# Designing a minibinder against an XdhC-CoxI domain-containing protein

The target is an XdhC-CoxI domain-containing protein from Chloroflexota.

Target sequence (possibly a single domain of the protein): MGKLYEEFRDRIEQERGIAIATVVRGAAHVGTKLLIYPDASSQGTLGSPQLDQQVIGDAMRAIWSGVASTHTYNLEPDSQAIEVFIEGFPHRQN

Starting minibinder sequence: MRNFKGLSPEERQREVARDHVILLFLQQTSGVSPEIIRLYVEILLLLENLKSPKAEIRDKMNEFIEVLKKEGQEEYAETMRKILEKFEQ

A model of the two together, with the target as the first chain:
């Protein structure tokens, strides 16, 4: 059982807000995952700090909206665009 | 499980399925093929959209199961089959 699995499960059960980002296309890091929290902290990496930073911003909005979508990132001129699937799970009061 | 207060039975069913599919995906520790990732994304988008027909979701989940089997992921394929079984209840 992976660390990301347990963290996601625990956060969902507590309804404290989380997003998951998954690289779906582009560079060599297809399938790589990042967990994002409402305070902008994160667990894991998508393969570069620049990608992680941009994705965290979009992921925080996804936590707020609760909507899943695919985002496209162009990190460098002449590099292949990277597609990231972002899923948000809003905080709820119990 | 998450608190589903205010959701219809169908909305709950889709949210439960979505949670389990995500947990299945997060359990995969080996390399994940592009085909598996595409199907994962498609299933989650279908589950989120209440206008998506249940039959389309079922067909896509069955496709996911078959690809998992083809790639030697029998344990994950069986887990996905159980998720589909509950989704259709």
């Amino acid at each position: 059982m992976g660390k990301l699995y347990e963290e996601f499960r625990d956060r969902i059960e507590q309804e404290r807000g989380i997003a998951i980002a998954t690289v779906v296309r582009g560079a060599a890091h297809v399938g790589t995952k990042l967990l994002i929290y409402p305070d902008a902290s994160s667990q894991g990496t998508l393969g570069s700090p620049q990608l992680d930073q941009q994705v965290i911003g979009d992921a925080m909005r996804a936590i707020w909206s609760g909507v899943a979508s695919t985002h496209t990132y162009n990190l460098e001129p002449d590099s292949q665009a990277i597609e990231v699937f972002i899923e948000g799970f809003p905080h709820r009061q119990n | 499980m998450r608190n589903f207060k205010g959701l219809s039975p169908e909305e709950r069913q889709r949210e439960v399925a979505r949670d389990h599919v995500i947990l299945l995906f997060l359990q995969q520790t080996s390399g994940v093929s592009p085909e598996i990732i595409r199907l994962y994304v498609e299933i989650l988008l279908l589950l989120e959209n209440l206008k998506s027909p249940k039959a389309e979701i079922r067909d896509k989940m069955n496709e996911f199961i078959e690809v998992l089997k083809k790639e030697g992921q029998e344990e994950y394929a069986e887990t996905m089959r159980k998720i589909l079984e509950k989704f259709e209840q």

All structures and effects on binding here are computed rather than measured, reflecting how a structure prediction model judges the interface.

## 1. Positions 2, 22 and 27

The starting binder, our initial baseline, receives three replacements: R to E at position 2, I to Y at position 22 and Q to E at position 27. Binder R2 rests on target I12, I22 on target F8 and F89, and Q27 on target Y5.

The variant underperforms in silico. Y22 additionally reaches target I20 and E87, but E2 loses I12, E27 leaves Y5, and binder N3 loses its backbone hydrogen bond to target E15. These losses may outweigh the gains, though no replacement can be blamed alone.

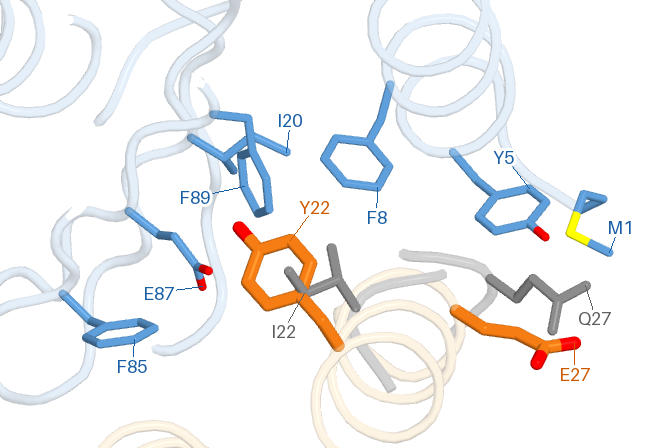
I to Y at position 22 and Q to E at position 27 near target Y5, F8, I20 and F89, with old side chains gray, new ones orange and target residues blue. In every panel, a dashed line is a polar contact in that particular model; only those that persist from model to model count as bonds in the text.

## 2. Positions 1 and 40

This variant combines M to D at position 1 with Y to F at position 40. Binder M1 grazes target E13, while Y40 lies against target F85 and hydrogen-bonds to E87.

The pair is predicted to destabilize the complex, and the baseline stands. The binder cannot be placed reliably. One plausible cause is that phenylalanine lacks the hydroxyl that bonds to E87.

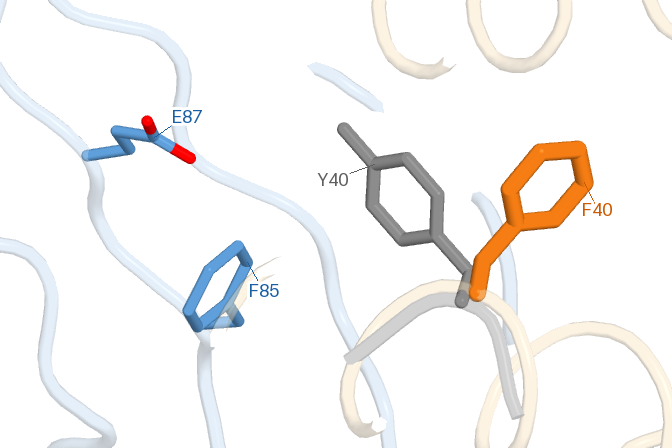
Y to F at position 40, beside target F85 and E87.

## 3. Position 34

The replacement is P to A at position 34, in the binder's second helix, where proline makes no consistent target contact.

The modelled interface is essentially unchanged, so proline stays. Alanine also fails to engage the target, which probably explains the indifference.

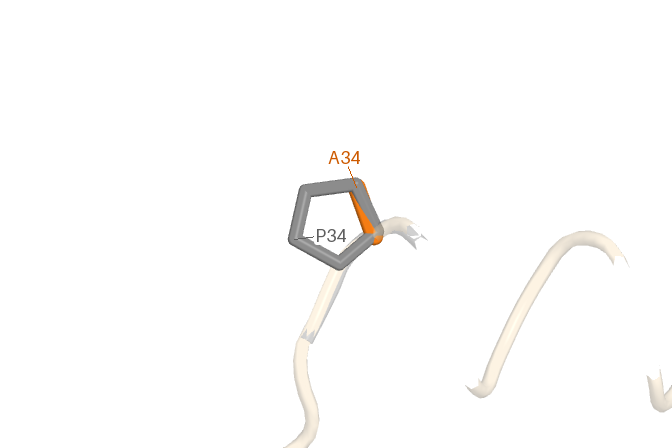
P to A at position 34, with no target residue near enough to draw.

## 4. Position 37

A turn further along that helix comes I to V at position 37. The isoleucine sits against target V24, V30 and G31.

This replacement is expected to enhance affinity and enters the baseline. V37 keeps V24 and V30 but releases G31. Elsewhere, binder L26 gains target L4, P34 meets target V30, and Y40 settles against target E87. Removing one carbon may let the binder seat more closely while keeping this patch hydrophobic.

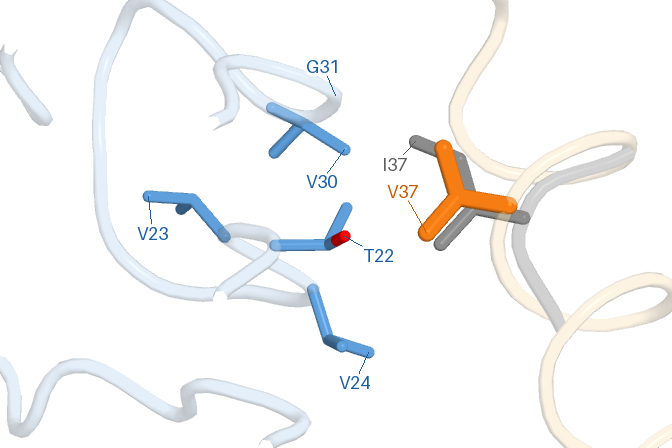
I to V at position 37, facing target V24, V30 and G31.

## 5. Position 34

Binder P34 now leans on target V30, and the variant introduces P to W at position 34.

The modelled interface deteriorates sharply, and proline is retained. No dependable binding arrangement emerges. Since alanine is tolerated in variant 3, the likelier problem is the bulk of tryptophan rather than the loss of proline.

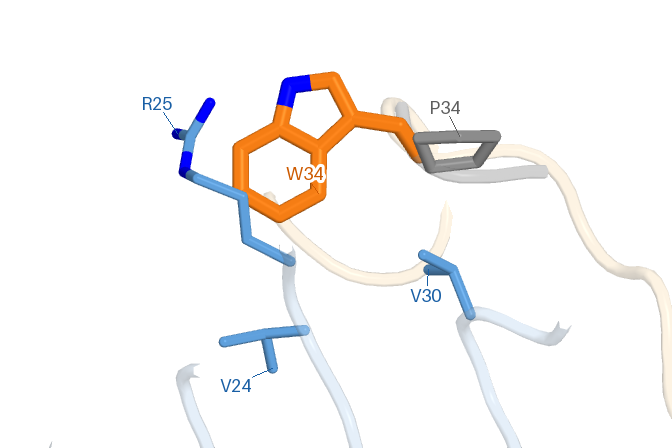
P to W at position 34, near target V24, R25 and V30.

## 6. Positions 25 and 32

Here F to K at position 25 accompanies V to G at position 32. Binder F25, in the first helix, contacts target T22 and K33; V32, in the following loop, brushes target V30.

The combination is computed to be unfavorable and is dropped. K25 forms a hydrogen bond to target T22, a backbone hydrogen bond to K33 and a salt bridge with E87. However, the binder shifts, separating its L26 from target L4, P34 from V30 and V37 from V24. The polar gains apparently fail to repay the lost packing, and glycine may also loosen the loop.

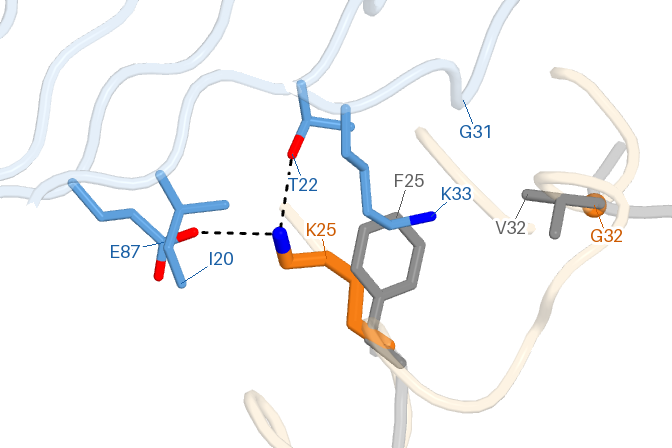
F to K at position 25 and V to G at position 32, with target T22, G31, K33 and E87.

## 7. Position 26

The replacement L to A at position 26 alters a first-helix residue nestled among target L4, Y5, F8 and K33.

Alanine is expected to reduce affinity greatly, so the baseline keeps leucine. The binder's placement becomes uncertain. A methyl group is probably too small to fill this largely hydrophobic pocket, suggesting that position 26 serves as an anchor.

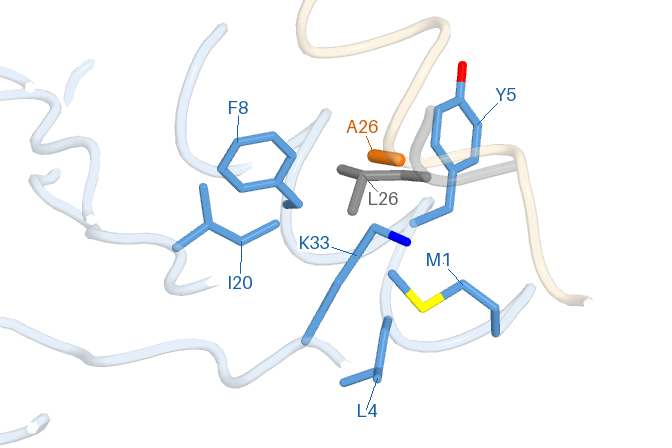
L to A at position 26, among target L4, Y5, F8 and K33.

## 8. Positions 18, 28 and 40

The variant carries R to A at position 18, Q to E at position 28 and Y to F at position 40. Binder R18 lies on target F89, Q28 skims target K33, and Y40 contacts target F85 and E87, hydrogen-bonding to the latter.

Together they underperform in silico and are discarded. A18 has no lasting contact, E28 still skims K33, and F40 only grazes target T22 and F85. The losses at positions 18 and 40 could both contribute.

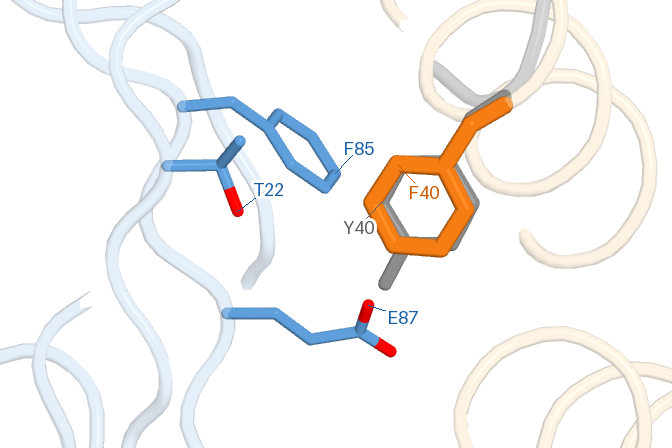
Y to F at position 40, with target T22, F85 and E87.

## 9. Positions 2, 3 and 37

The replacements are R to F at position 2, N to D at position 3 and V to Q at position 37. Binder R2 touches target I12, the N3 backbone bonds to target E15, and V37 meets target V24 and V30.

This set is predicted to destabilize the complex severely and is not kept. No reliable pose remains to inspect. Polar glutamine may suit the target's valines poorly, but the changes in the N-terminal loop could also matter.

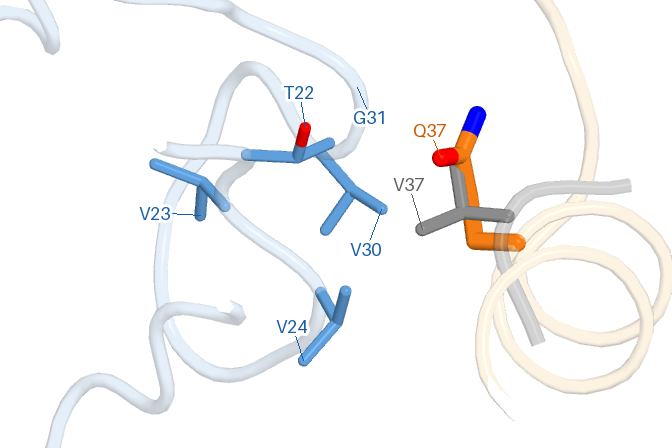
V to Q at position 37, near target V24, V30 and G31.

## 10. Position 40

Now Y to F at position 40 appears alone. The baseline tyrosine rests against target F85 and E87 and hydrogen-bonds to E87.

The replacement is computed to be unfavorable, and tyrosine stays. F40 makes only glancing contact with target T22 and F85, although binder R18 gains a salt bridge with E87. Because the side chains differ only by a hydroxyl, its hydrogen bond likely holds the ring in place. The same loss may contribute to variants 2 and 8.

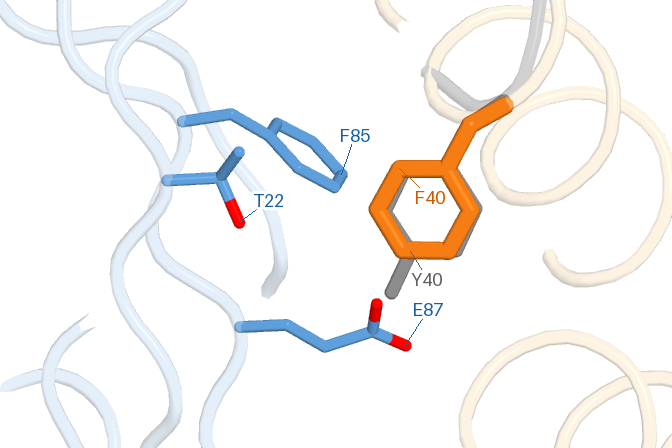
Y to F at position 40, alongside target T22, F85 and E87.

## 11. Position 26

This variant makes the replacement L to Q at position 26, where leucine contacts target L4, Y5, F8 and K33.

It underperforms the baseline by a wide margin in silico and is set aside. The binder has no trustworthy pose. Glutamine is roughly as large as leucine, so the pocket seems to require nonpolar character as well as volume. Burying an amide is costly without hydrogen-bond partners.

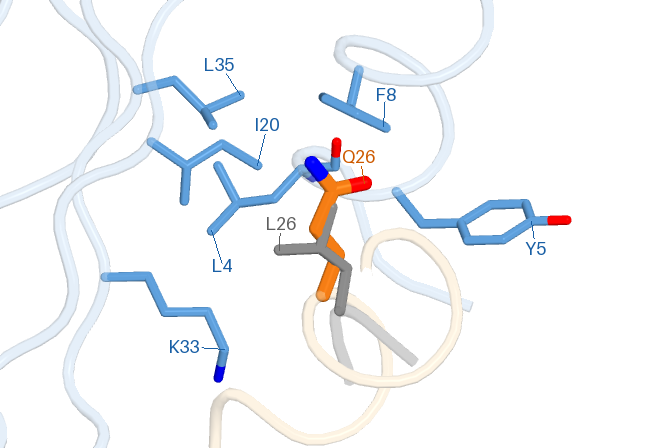
L to Q at position 26, overlaid on the earlier design's pose, among target L4, Y5, F8 and K33.

## 12. Position 22

In the first helix, I to V at position 22 shortens a side chain that touches target F8 and F89.

The modelled interface improves, and V22 joins the baseline. Valine keeps F8 and gives up F89, so the contacts alone do not explain the gain. A smaller side chain may fit more easily here, which would also be consistent with the tyrosine-containing variant 1.

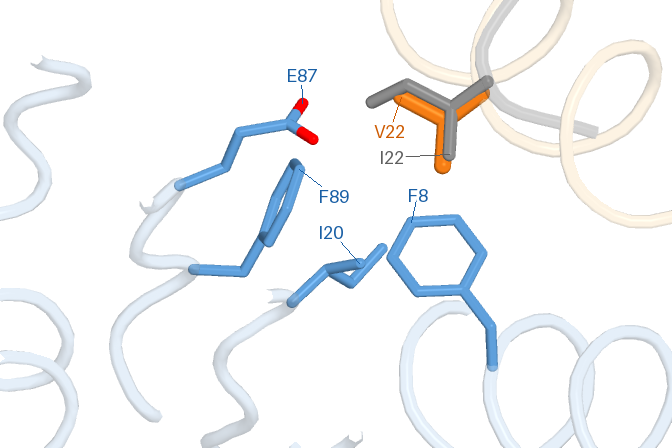
I to V at position 22, beside target F8, I20 and F89.

## 13. Positions 37, 41 and 48

The second helix receives V to R at position 37, V to I at position 41 and E to R at position 48. Binder V37 contacts target V24 and V30, and V41 contacts target F85. Binder E48 lies against target V67 and A68, hydrogen-bonding to the A68 backbone.

The variant is expected to reduce affinity substantially, leaving the baseline in place. R37 and I41 keep their predecessors' partners, while R48 touches A68 and bonds to the backbone of target G66 and G88. Binder P34 loses target V30, and L45 loses target F85. A charge on the valine patch is a reasonable suspect, but its effect is not isolated.

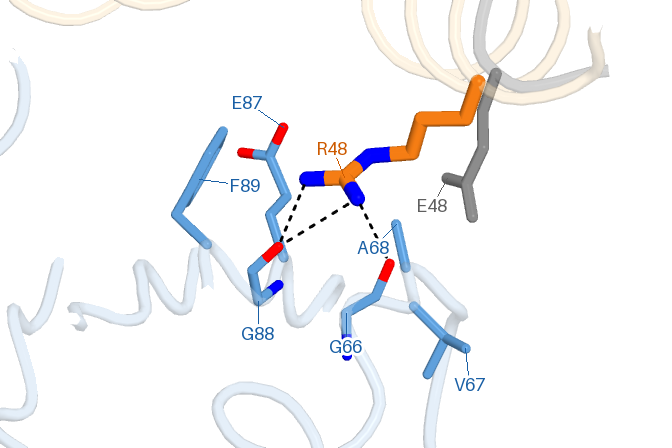
E to R at position 48, near target G66, A68 and G88.

## 14. Position 15

The replacement is E to D at position 15 of the binder, whose glutamate forms a salt bridge with target R92.

Predicted affinity stays about level, and glutamate is retained. The shorter aspartate makes no persistent target contact, suggesting that the bridge contributes little, as is common for charge pairs exposed to water.

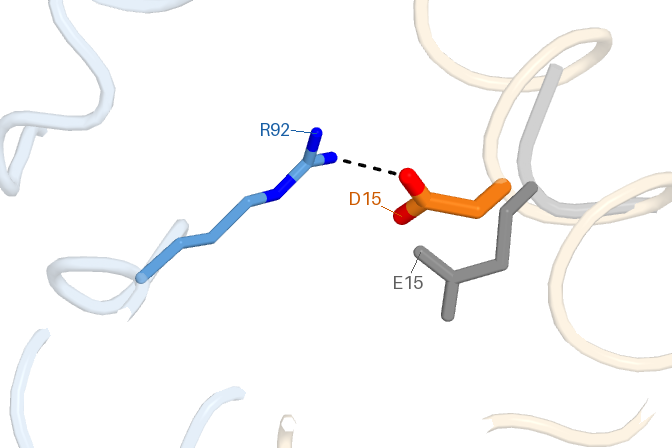
E to D at position 15, with target R92.

## 15. Position 32

Between the first two helices, V to I at position 32 enlarges a residue that lightly touches target V30 and K33.

The change is computed to be neutral and is not adopted. I32 brushes those residues and target G31, probably too lightly for the extra carbon to matter.

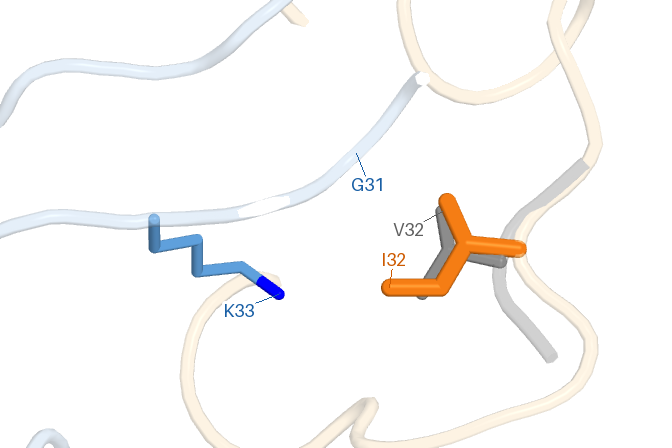
V to I at position 32, near target G31 and K33.

## 16. Positions 28 and 44

This variant pairs Q to M at position 28 with L to T at position 44. The backbone of binder Q28 now hydrogen-bonds to target K33, and L44 rests on target F85.

The pair is predicted to stabilize the complex, and both replacements are carried forward. M28 and T44 preserve those contacts. Binder R18 gains a salt bridge with target E87, while E48 loses its bond to the target A68 backbone. A subtle repositioning may be responsible, but neither replacement can be credited separately.

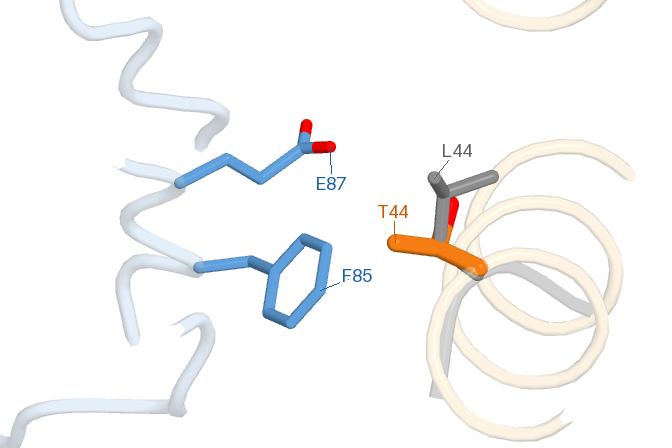
L to T at position 44, beside target F85 and E87.

## 17. Positions 25, 26 and 48

The replacements are F to N at position 25, L to M at position 26 and E to K at position 48. Binder F25 contacts target T22 and K33, L26 sits among target L4, Y5, F8, I20 and K33, and E48 skims target G66, V67 and A68.

The variant outperforms the baseline in silico and takes its place. N25 hydrogen-bonds to T22 and, through its backbone, to K33. M26 trades K33 for target L35 while keeping the other partners. K48 bonds to the G66 backbone and rests on A68.

Flexible, nonpolar methionine plausibly fills the pocket as alanine and glutamine cannot. Asparagine may supply the hydrogen bonds seen with lysine in variant 6 without disturbing nearby packing. Their individual contributions, and that of K48, remain unresolved.

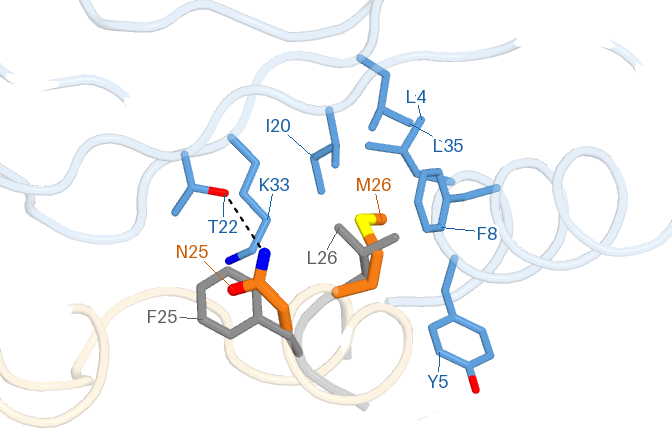
L to M at position 26 and F to N at position 25, with target Y5, F8, T22, K33 and L35.

## The final design and what the target favors

Variant 17 is the best design overall and far outperforms the starting binder in silico, with a confidently predicted interface. It carries the new residues V22, N25, M26, M28, V37, T44 and K48.

Final sequence: MRNFKGLSPEERQREVARDHVVLLNMQMTSGVSPEIVRLYVEITLLLKNLKSPKAEIRDKMNEFIEVLKKEGQEEYAETMRKILEKFEQ

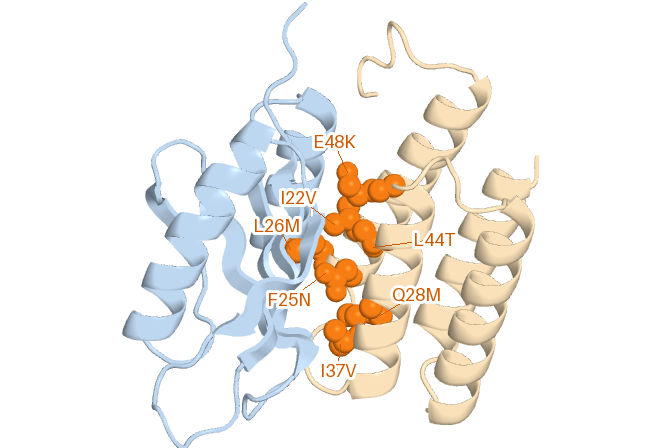
The final complex, with the target pale blue, the binder pale orange and side chains that differ from the start as orange spheres.

On the binder's first helix, the predictions favor a sizeable nonpolar anchor, leucine or methionine, at position 26 against target L4, Y5, F8 and I20. Compact V22 and the unchanged L23 cover target F8 beside it. The best design also bonds N25 to target T22 and K33 and pairs R18 with target E87, although neither position is varied alone.

On the second helix, they favor a small hydrophobic residue at position 37 against target V24 and V30, and tyrosine at position 40 to hydrogen-bond with target E87. Binder Y40, V41, T44 and L45 surround target F85, while K48 reaches the target backbone at G66.

The predictions argue against a tiny or polar residue at position 26, a bulky one at 34, and removal of the hydroxyl at 40. Polar or charged residues at 37 also look risky, though that evidence comes from combined replacements. Conservative changes at 15 and 32 make little computed difference. Overall, the modelled target appears to reward side chains that fit closely more than those that simply reach further.